Side-chain substitutions in a nanobody against a Parabacteroides RelE/ParE family toxin

The target, a type II toxin-antitoxin system RelE/ParE family toxin from Parabacteroides: MTYTVIWLEKAKTAFEQQKNWYLNTMGRHAAKKFTDAILKDADRLAKSPHLGQIEPILEDLPERYRSLVCGKHFKLVYFIEETTIYIVAIRDCRQSPGKLREII

The starting nanobody (VHH): DVQLVESGGGLVQPGGSLRLSCAASESIFSLYNMAWYRQGPGEQRELVAVITRNGSIYYADSVKGRFTISRDNAKNMVYLLMSNLRPEDTAVYYCNRSHRTPWGQGTQVTVSS

Modelled complex:
């Protein structure tokens, strides 16, 4: 079964901003590699919704957030409702975990 | 058990505006992501908009740019401001939290010239 993937506005904006950063600083090839990697992993979530690990700092919230590491340094933070995946954040894996709780 | 009561629907001409309200009975409302759904005649219920506890938002493509979801956690309220309404927006509108709760009665929106 293939789940519907929905990007919340803040996650979509962050994704576009990161893509533009690569485009402006490293060129079209880098931006395309980043974009393709993120979209490929989002497609993997549609087919395997539980692929991401339960996010420990968010474990007490009712949505049971998960995260999937993708694109080397990034993770997609998401939750599942029925047959829909909601991507709430795309984050650098090296950033402070506490800030994740602030942006969801 | 959370009860959700929708209100603010009515009959409106194309191009008009309405503001729907969703009142929650639960004091821990701020812990939930909230959503609006709608069901047109003979159709399945469809997602319209989502707002997370901290204000991150999603809109369905069919309403993007015309509808605005907002929430007031102090009052346990979620709102849907609908602008530039079209006949195809005619539906019963429901609110619900992202974590499933029983559906309320909904509020009817009818857009007709």
């Amino acid at each position: 079964m293939t789940y519907t993937v929905i990007w919340l506005e803040k996650a979509k904006t962050a994704f576009e901003q990161q893509k533009n950063w690569y485009l402006n600083t490293m060129g079209r090839h880098a931006a395309k590699k980043f974009t393709d990697a993120i979209l490929k992993d989002a497609d993997r979530l549609a087919k395997s919704p539980h692929l991401g690990q339960i996010e420990p700092i968010l474990e007490d919230l009712p949505e049971r957030y998960r995260s999937l590491v993708c694109g080397k340094h990034f993770k997609l933070v998401y939750f599942i409702e029925e047959t829909t995946i909601y991507i709430v954040a795309i984050r650098d894996c090296r950033q402070s975990p506490g800030k994740l709780r602030e942006i969801i | 058990d959370v009860q959700l009561v929708e209100s603010g629907g009515g009959l409106v001409q194309p191009g008009g505006s309405l503001r729907l309200s969703c009142a929650a009975s639960e004091s821990i409302f701020s812990l939930y992501n909230m959503a609006w759904y709608r069901q047109g005649p003979g159709e399945q219920r469809e997602l319209v908009a989502v707002i997370t506890r901290n204000g991150s938002i999603y809109y369905a493509d069919s309403v993007k740019g015309r509808f605005t979801i907002s929430r007031d956690n102090a009052k346990n309220m979620v709102y849907l401001l609908m602008s530039n309404l079209r006949p195809e927006d005619t539906a019963v509108y429901y609110c619900n939290r992202s974590h499933r709760t029983p559906w309320g009665q909904g509020t009817q929106v009818t857009v007709s010239s």

The site lay across the target's strands and their adjoining loops and helices. It offered nonpolar and aromatic surface at I6, L8, P62, F79 and Y86, acidic side chains at E9, E63, E81 and E82, and basic ones at K10, K12 and R101. Residues are numbered sequentially along each chain, rather than by an antibody scheme.

All structures and binding outcomes here were computed, and none has been checked by experiment. Each mutant was made from, and compared with, the best design so far, called the template.

1. Y32K, in CDR1, ranked worse than the starting design. The substitution exchanged an aromatic ring for a flexible, positively charged chain, but neither nanobody could be placed reliably on the target, so no contact accounted for the difference. The starting design remained the template.

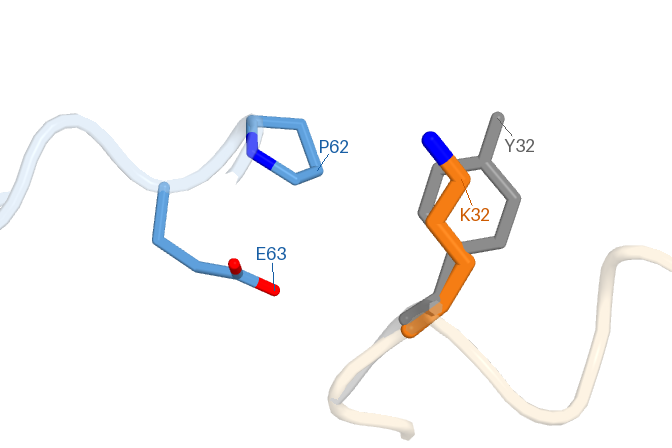
Y32K near target P62 and E63, with the old side chain in gray, the new one in orange and target residues in blue. In every panel, a dashed line is a polar contact in that particular model; a bond that most other predictions lack is treated as absent in the text.

2. S56D, in CDR2, was predicted to improve binding greatly. Where the serine version had lacked a well-defined binding mode, D56 rested against target L8 and K10 and hydrogen-bonded to the backbone of target E9 and K10. Backbone NH groups at the start of a helix are good partners for a carboxylate, and this pairing probably anchored the loop. The mutant became the template.

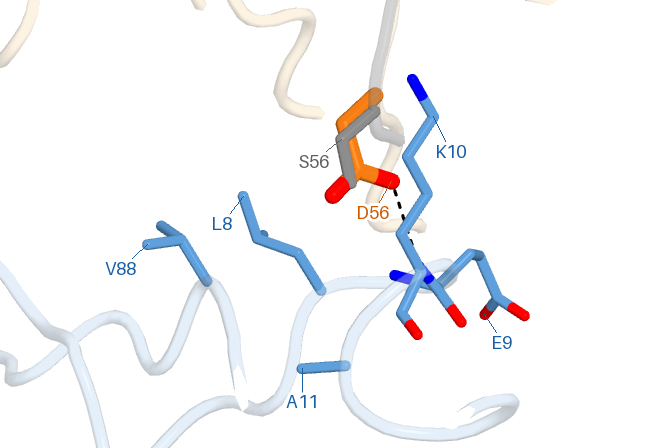
S56D with target L8, E9, K10, A11 and V88.

3. V50T, also in CDR2, was predicted to impair binding. Valine had packed against target Y86, and threonine kept that contact while adding a hydrogen bond to it. Binder S98 and H99 also gained hydrogen bonds, to target E63 and the P62 backbone respectively. These gains did not explain the result; perhaps burying a hydroxyl in place of a methyl group cost more than they returned.

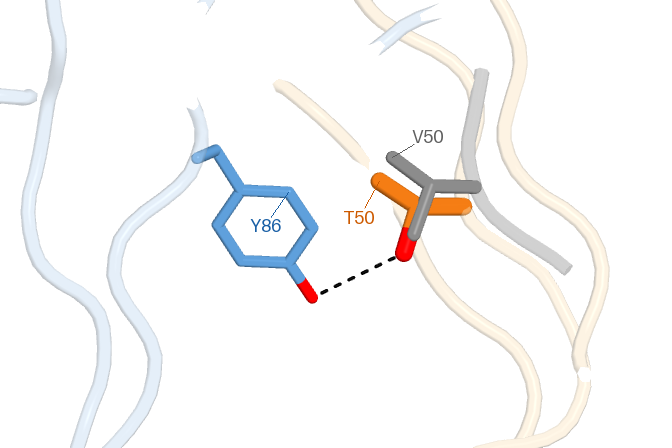
V50T beside target Y86.

4. The double mutant N33D/S98P ranked far worse and had no dependable placement. In CDR1, N33 had hydrogen-bonded to target E63 and Y65 and lain against target F79, while S98 in CDR3 had touched target E81. Either a new negative charge among the glutamates or proline's constraint on the backbone could have been responsible.

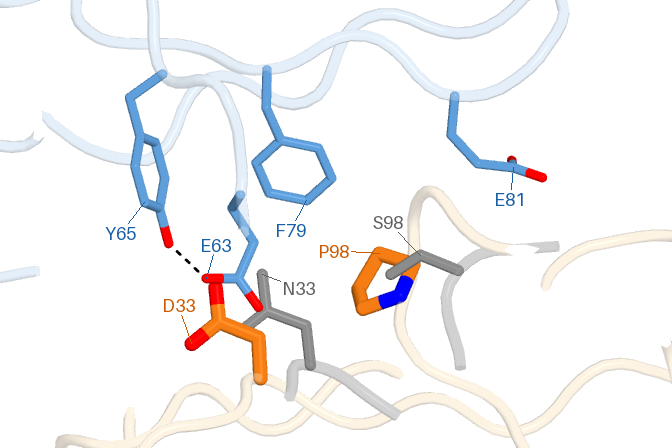
N33D and S98P with target E63, Y65, F79 and E81.

5. S98R was predicted to be strongly deleterious. The serine's contact with target E81 might have suggested an opportunity for a salt bridge, yet the arginine mutant could not be docked with confidence. A plausible reading was that the position had too little room for so long a side chain, however suitable its charge.

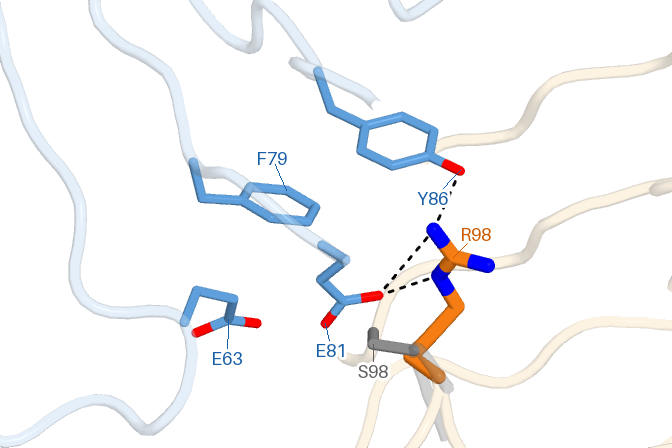
S98R with target E63, F79, E81 and Y86.

6. With N33D and H99D together, the nanobody was predicted to bind much more weakly. H99, in CDR3, had touched and hydrogen-bonded to target E82, and N33 had bonded to target E63 and Y65. The mutant had no reliable binding mode. Each substitution put an acid where a glutamate had been a partner, making repulsion likely, although their effects could not be separated.

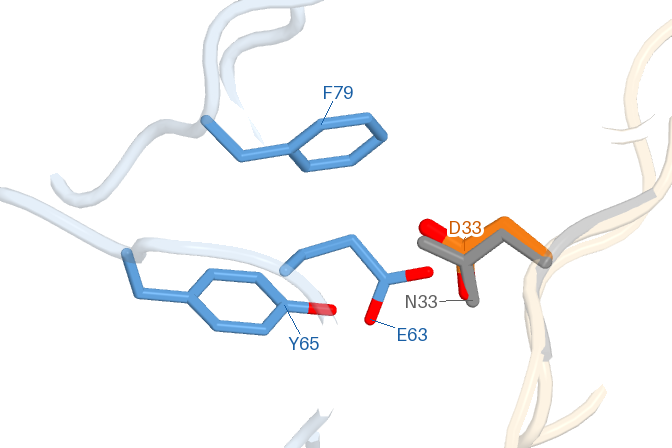
N33D, overlaid on the template's pose, with target E63, Y65 and F79.

7. S98T was predicted to be neutral. Threonine lay against target F79, whereas serine had touched target E81. The position apparently accepted an extra methyl group on a small, uncharged side chain, trading one modest contact for another. The template kept its serine.

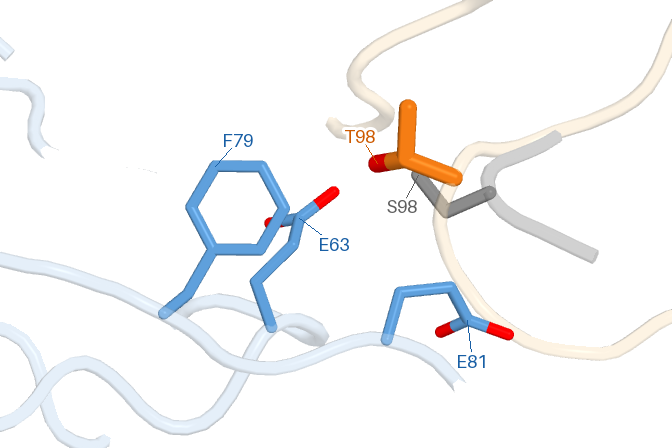
S98T with target E63, F79 and E81.

8. S98D was predicted to impair binding severely. In place of the serine's contact, it set a carboxylate close to that of target E81, and repulsion was the likely cause. Aspartate, which had suited the backbone groups facing binder position 56, met a very different environment here.

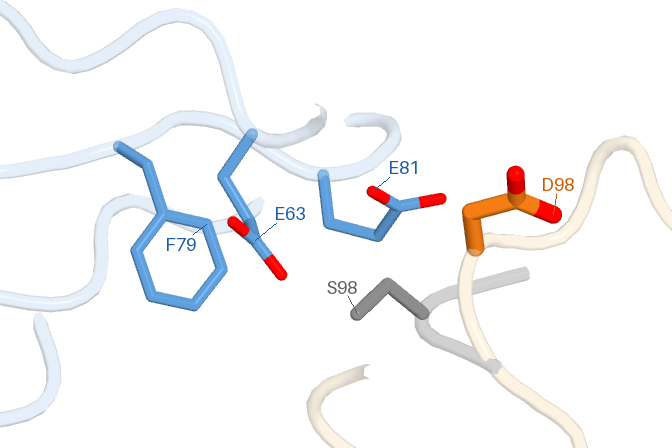
S98D with target E63, F79 and E81.

9. N33I ranked about level with the template and was not retained. The hydrogen bonds to target E63 and Y65 disappeared, and isoleucine instead packed against target F79 and Y86. Elsewhere, binder N54 gained a hydrogen bond to the backbone of target I104. The new contacts seemed to offset the losses, suggesting that position 33 did not have to be polar.

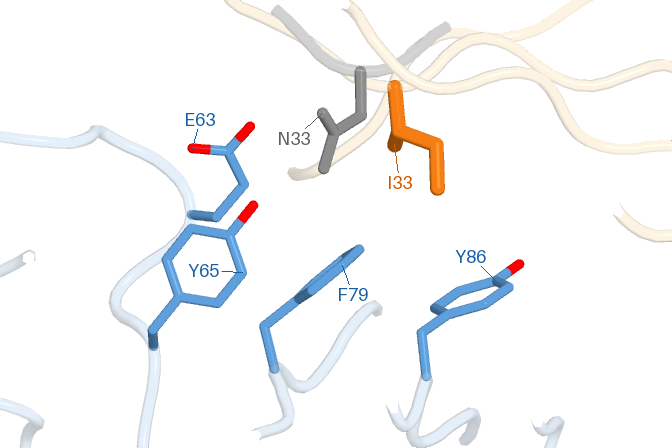
N33I with target E63, Y65, F79 and Y86.

10. Combining L31I with S98R was predicted to be highly deleterious. L31, in CDR1, had rested on target P62 and S98 on target E81, but the mutant's orientation was uncertain. Since S98R alone had given a similar result, the arginine was a sufficient explanation, and little could be learned about L31I.

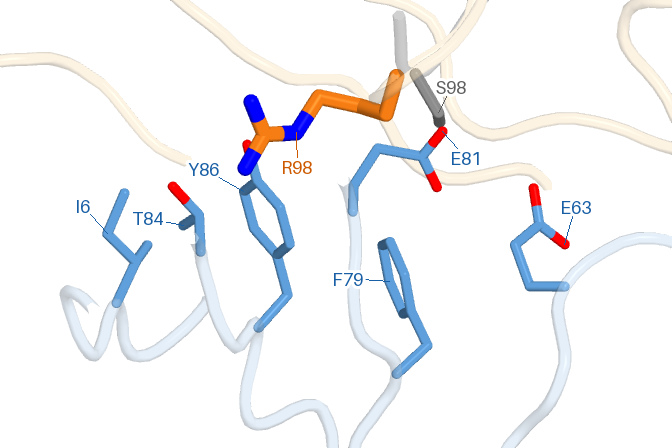
S98R, overlaid on the template's pose, with target residues including E63, F79, E81 and Y86.

11. The CDR2 mutant N54R was predicted to bind more tightly. Asparagine had hydrogen-bonded to the backbone of target I103 and touched I104. Arginine lay along target E102, I103 and I104 and bonded to the backbone of R101, E102 and I104. Its reach and hydrogen-bond donors probably suited the carbonyls of this C-terminal stretch well enough to outweigh the nearby positive charge of target R101. N54R joined S56D in the template.

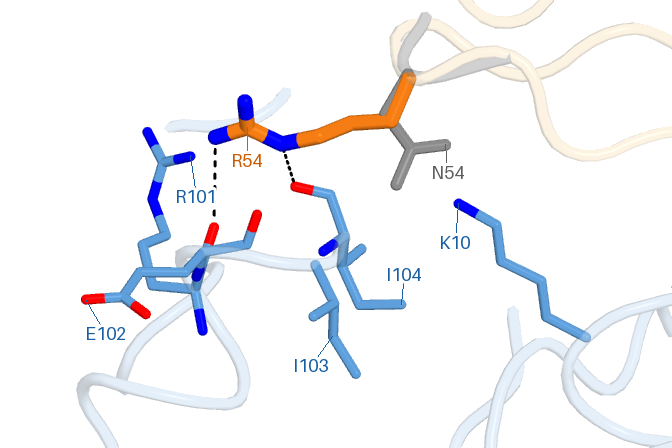
N54R with target K10 and R101 through I104.

12. R53F, at the neighbouring CDR2 position, ranked far worse. R53 had contacted target L61 and hydrogen-bonded to the backbone of target I104, although it too lay near target R101. Phenylalanine removed the like charge, but no convincing complex remained. The loss of a flexible hydrogen-bond donor, or the bulk of a rigid ring, may have mattered more than any relief from repulsion.

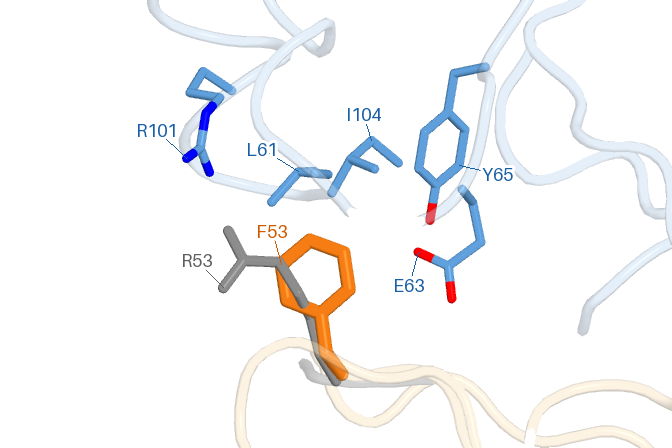
R53F, overlaid on the template's pose, with target L61, E63, Y65, R101 and I104.

13. Y58T was predicted to weaken binding greatly. This CDR2 tyrosine had covered target I6 and L8, and with threonine the nanobody could no longer be positioned reliably. The short side chain presumably failed to replace the ring's broad contact with that nonpolar patch.

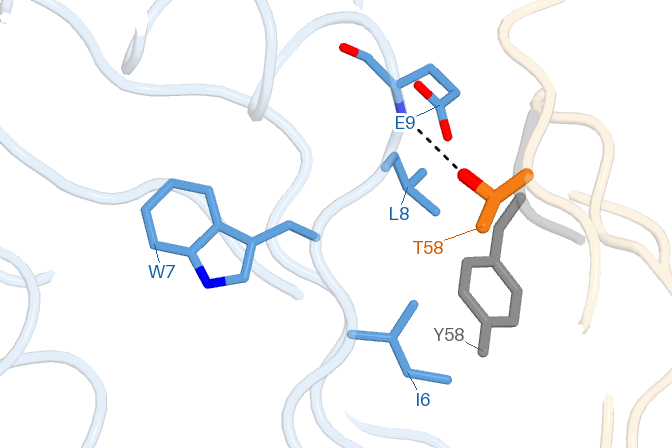
Y58T with target I6, W7, L8 and E9.

14. The CDR3 pair S98N/H99T was predicted to be deleterious. N98 kept the contact with target E81 and added target F79, but T99 only grazed E81, and the histidine's packing and hydrogen bond with target E82 were gone. That loss offered a reasonable explanation, though a cost from the larger side chain at position 98 could not be excluded.

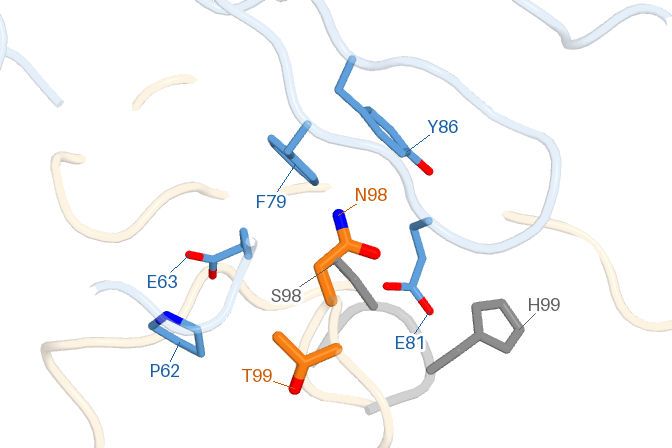
S98N and H99T with target P62, E63, F79, E81 and Y86, the template overlaid on the mutant's pose.

15. Y32K and N33L together were predicted to improve binding. Y32 had touched only target P62; lysine also lay against target E63 and F79, hydrogen-bonded to the I80 backbone and formed a salt bridge with E81. L33 gave up the asparagine's hydrogen bonds to target E63 and Y65 and packed against F79, E81 and Y86. The nanobody also shifted: its framework L47 moved from target Y86 to I6, its T52 reached target L8, and its R53 left target L61 and R101 for P62. A cation among acids and a leucine against aromatic rings both made chemical sense, but neither could be credited alone. Y32K had ranked worse by itself, though in a design with no settled binding mode. Both substitutions entered the template.

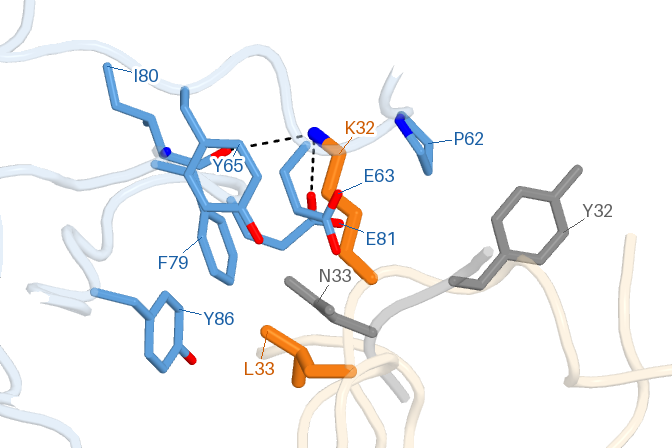
Y32K and N33L with target P62, E63, Y65, F79, I80, E81 and Y86.

16. The R53K/Y58V mutant was predicted to bind far more weakly. R53 had contacted target P62 and formed a salt bridge with target E63, whereas lysine scarcely reached either. V58 touched target L8 as well as the tyrosine's partner I6, but binder L47 lost its own contact with I6. Binder R54 picked up target L61 and a salt bridge with E63, evidently without compensating. Either smaller side chain may have loosened the fit.

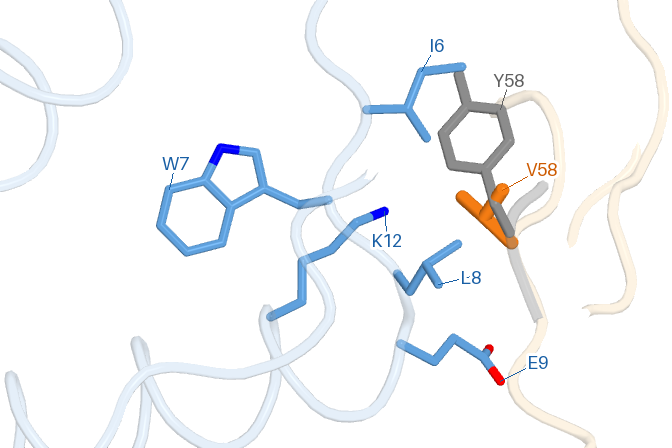
Y58V with target I6, W7, L8, E9 and K12.

17. V50F ranked far worse. Valine had sat against target Y86, and the phenylalanine mutant yielded no trustworthy complex. The ring was probably too large for the space. Taken with V50T, this suggested that both size and nonpolar character mattered at position 50.

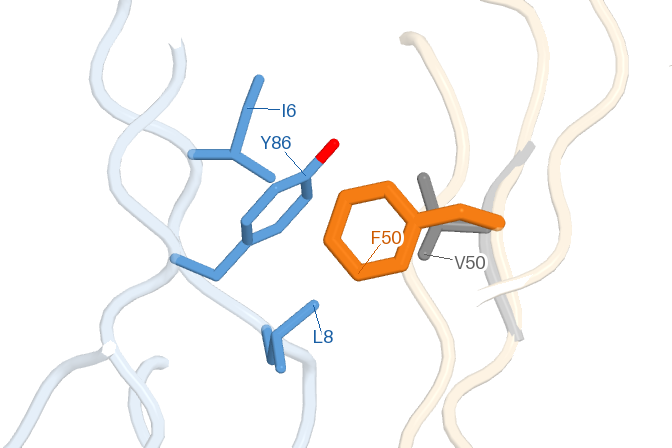
V50F, overlaid on the template's pose, with target I6, L8 and Y86.

18. R54K left predicted binding essentially unchanged. In this template, arginine hydrogen-bonded to the backbone of target R101 and touched target I104, while lysine made only glancing contact with target Y65 and I104. The thinner contacts did not explain the tie; a long, positive side chain may have been enough. The template kept R54.

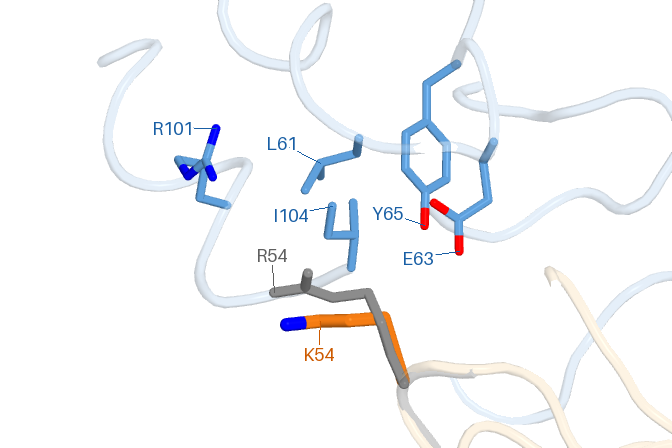
R54K with target L61, E63, Y65, R101 and I104.

The best design was mutant 15, carrying Y32K, N33L, N54R and S56D. It ranked far better than the starting nanobody, and its interface was modelled with confidence.

Its sequence: DVQLVESGGGLVQPGGSLRLSCAASESIFSLKLMAWYRQGPGEQRELVAVITRRGDIYYADSVKGRFTISRDNAKNMVYLLMSNLRPEDTAVYYCNRSHRTPWGQGTQVTVSS

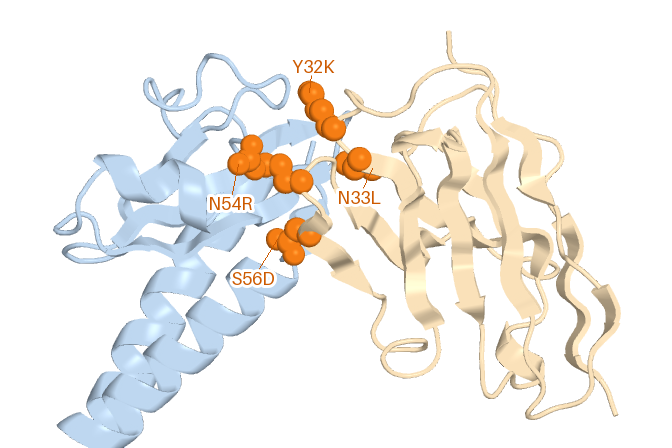
The final complex, with the target in pale blue, the nanobody in pale orange and the side chains introduced by Y32K, N33L, N54R and S56D as orange spheres.

The predictions favored an interface built largely on CDR2. The clearest single gain came from aspartate at binder position 56, facing the backbone of target E9 and K10, next to a backbone hydrogen bond between binder I57 and target E9. Nonpolar packing was best served by a compact valine at position 50 against target Y86 and a tyrosine at 58 over target I6. Arginine was preferred at 53, where it finally paired with target E63, while either arginine or lysine served at 54, near the target's C-terminus.

In CDR1, the favored combination was lysine at 32, reaching target E81, with leucine at 33 against target F79 and Y86. In CDR3, position 98 did best with a small, uncharged serine or threonine. The predictions argued against arginine or aspartate at 98, a polar or bulky residue at 50, phenylalanine at 53 and a short side chain at 58. They also disfavored acids at 33 and 99, facing the target's glutamates, although these were tried only in double mutants.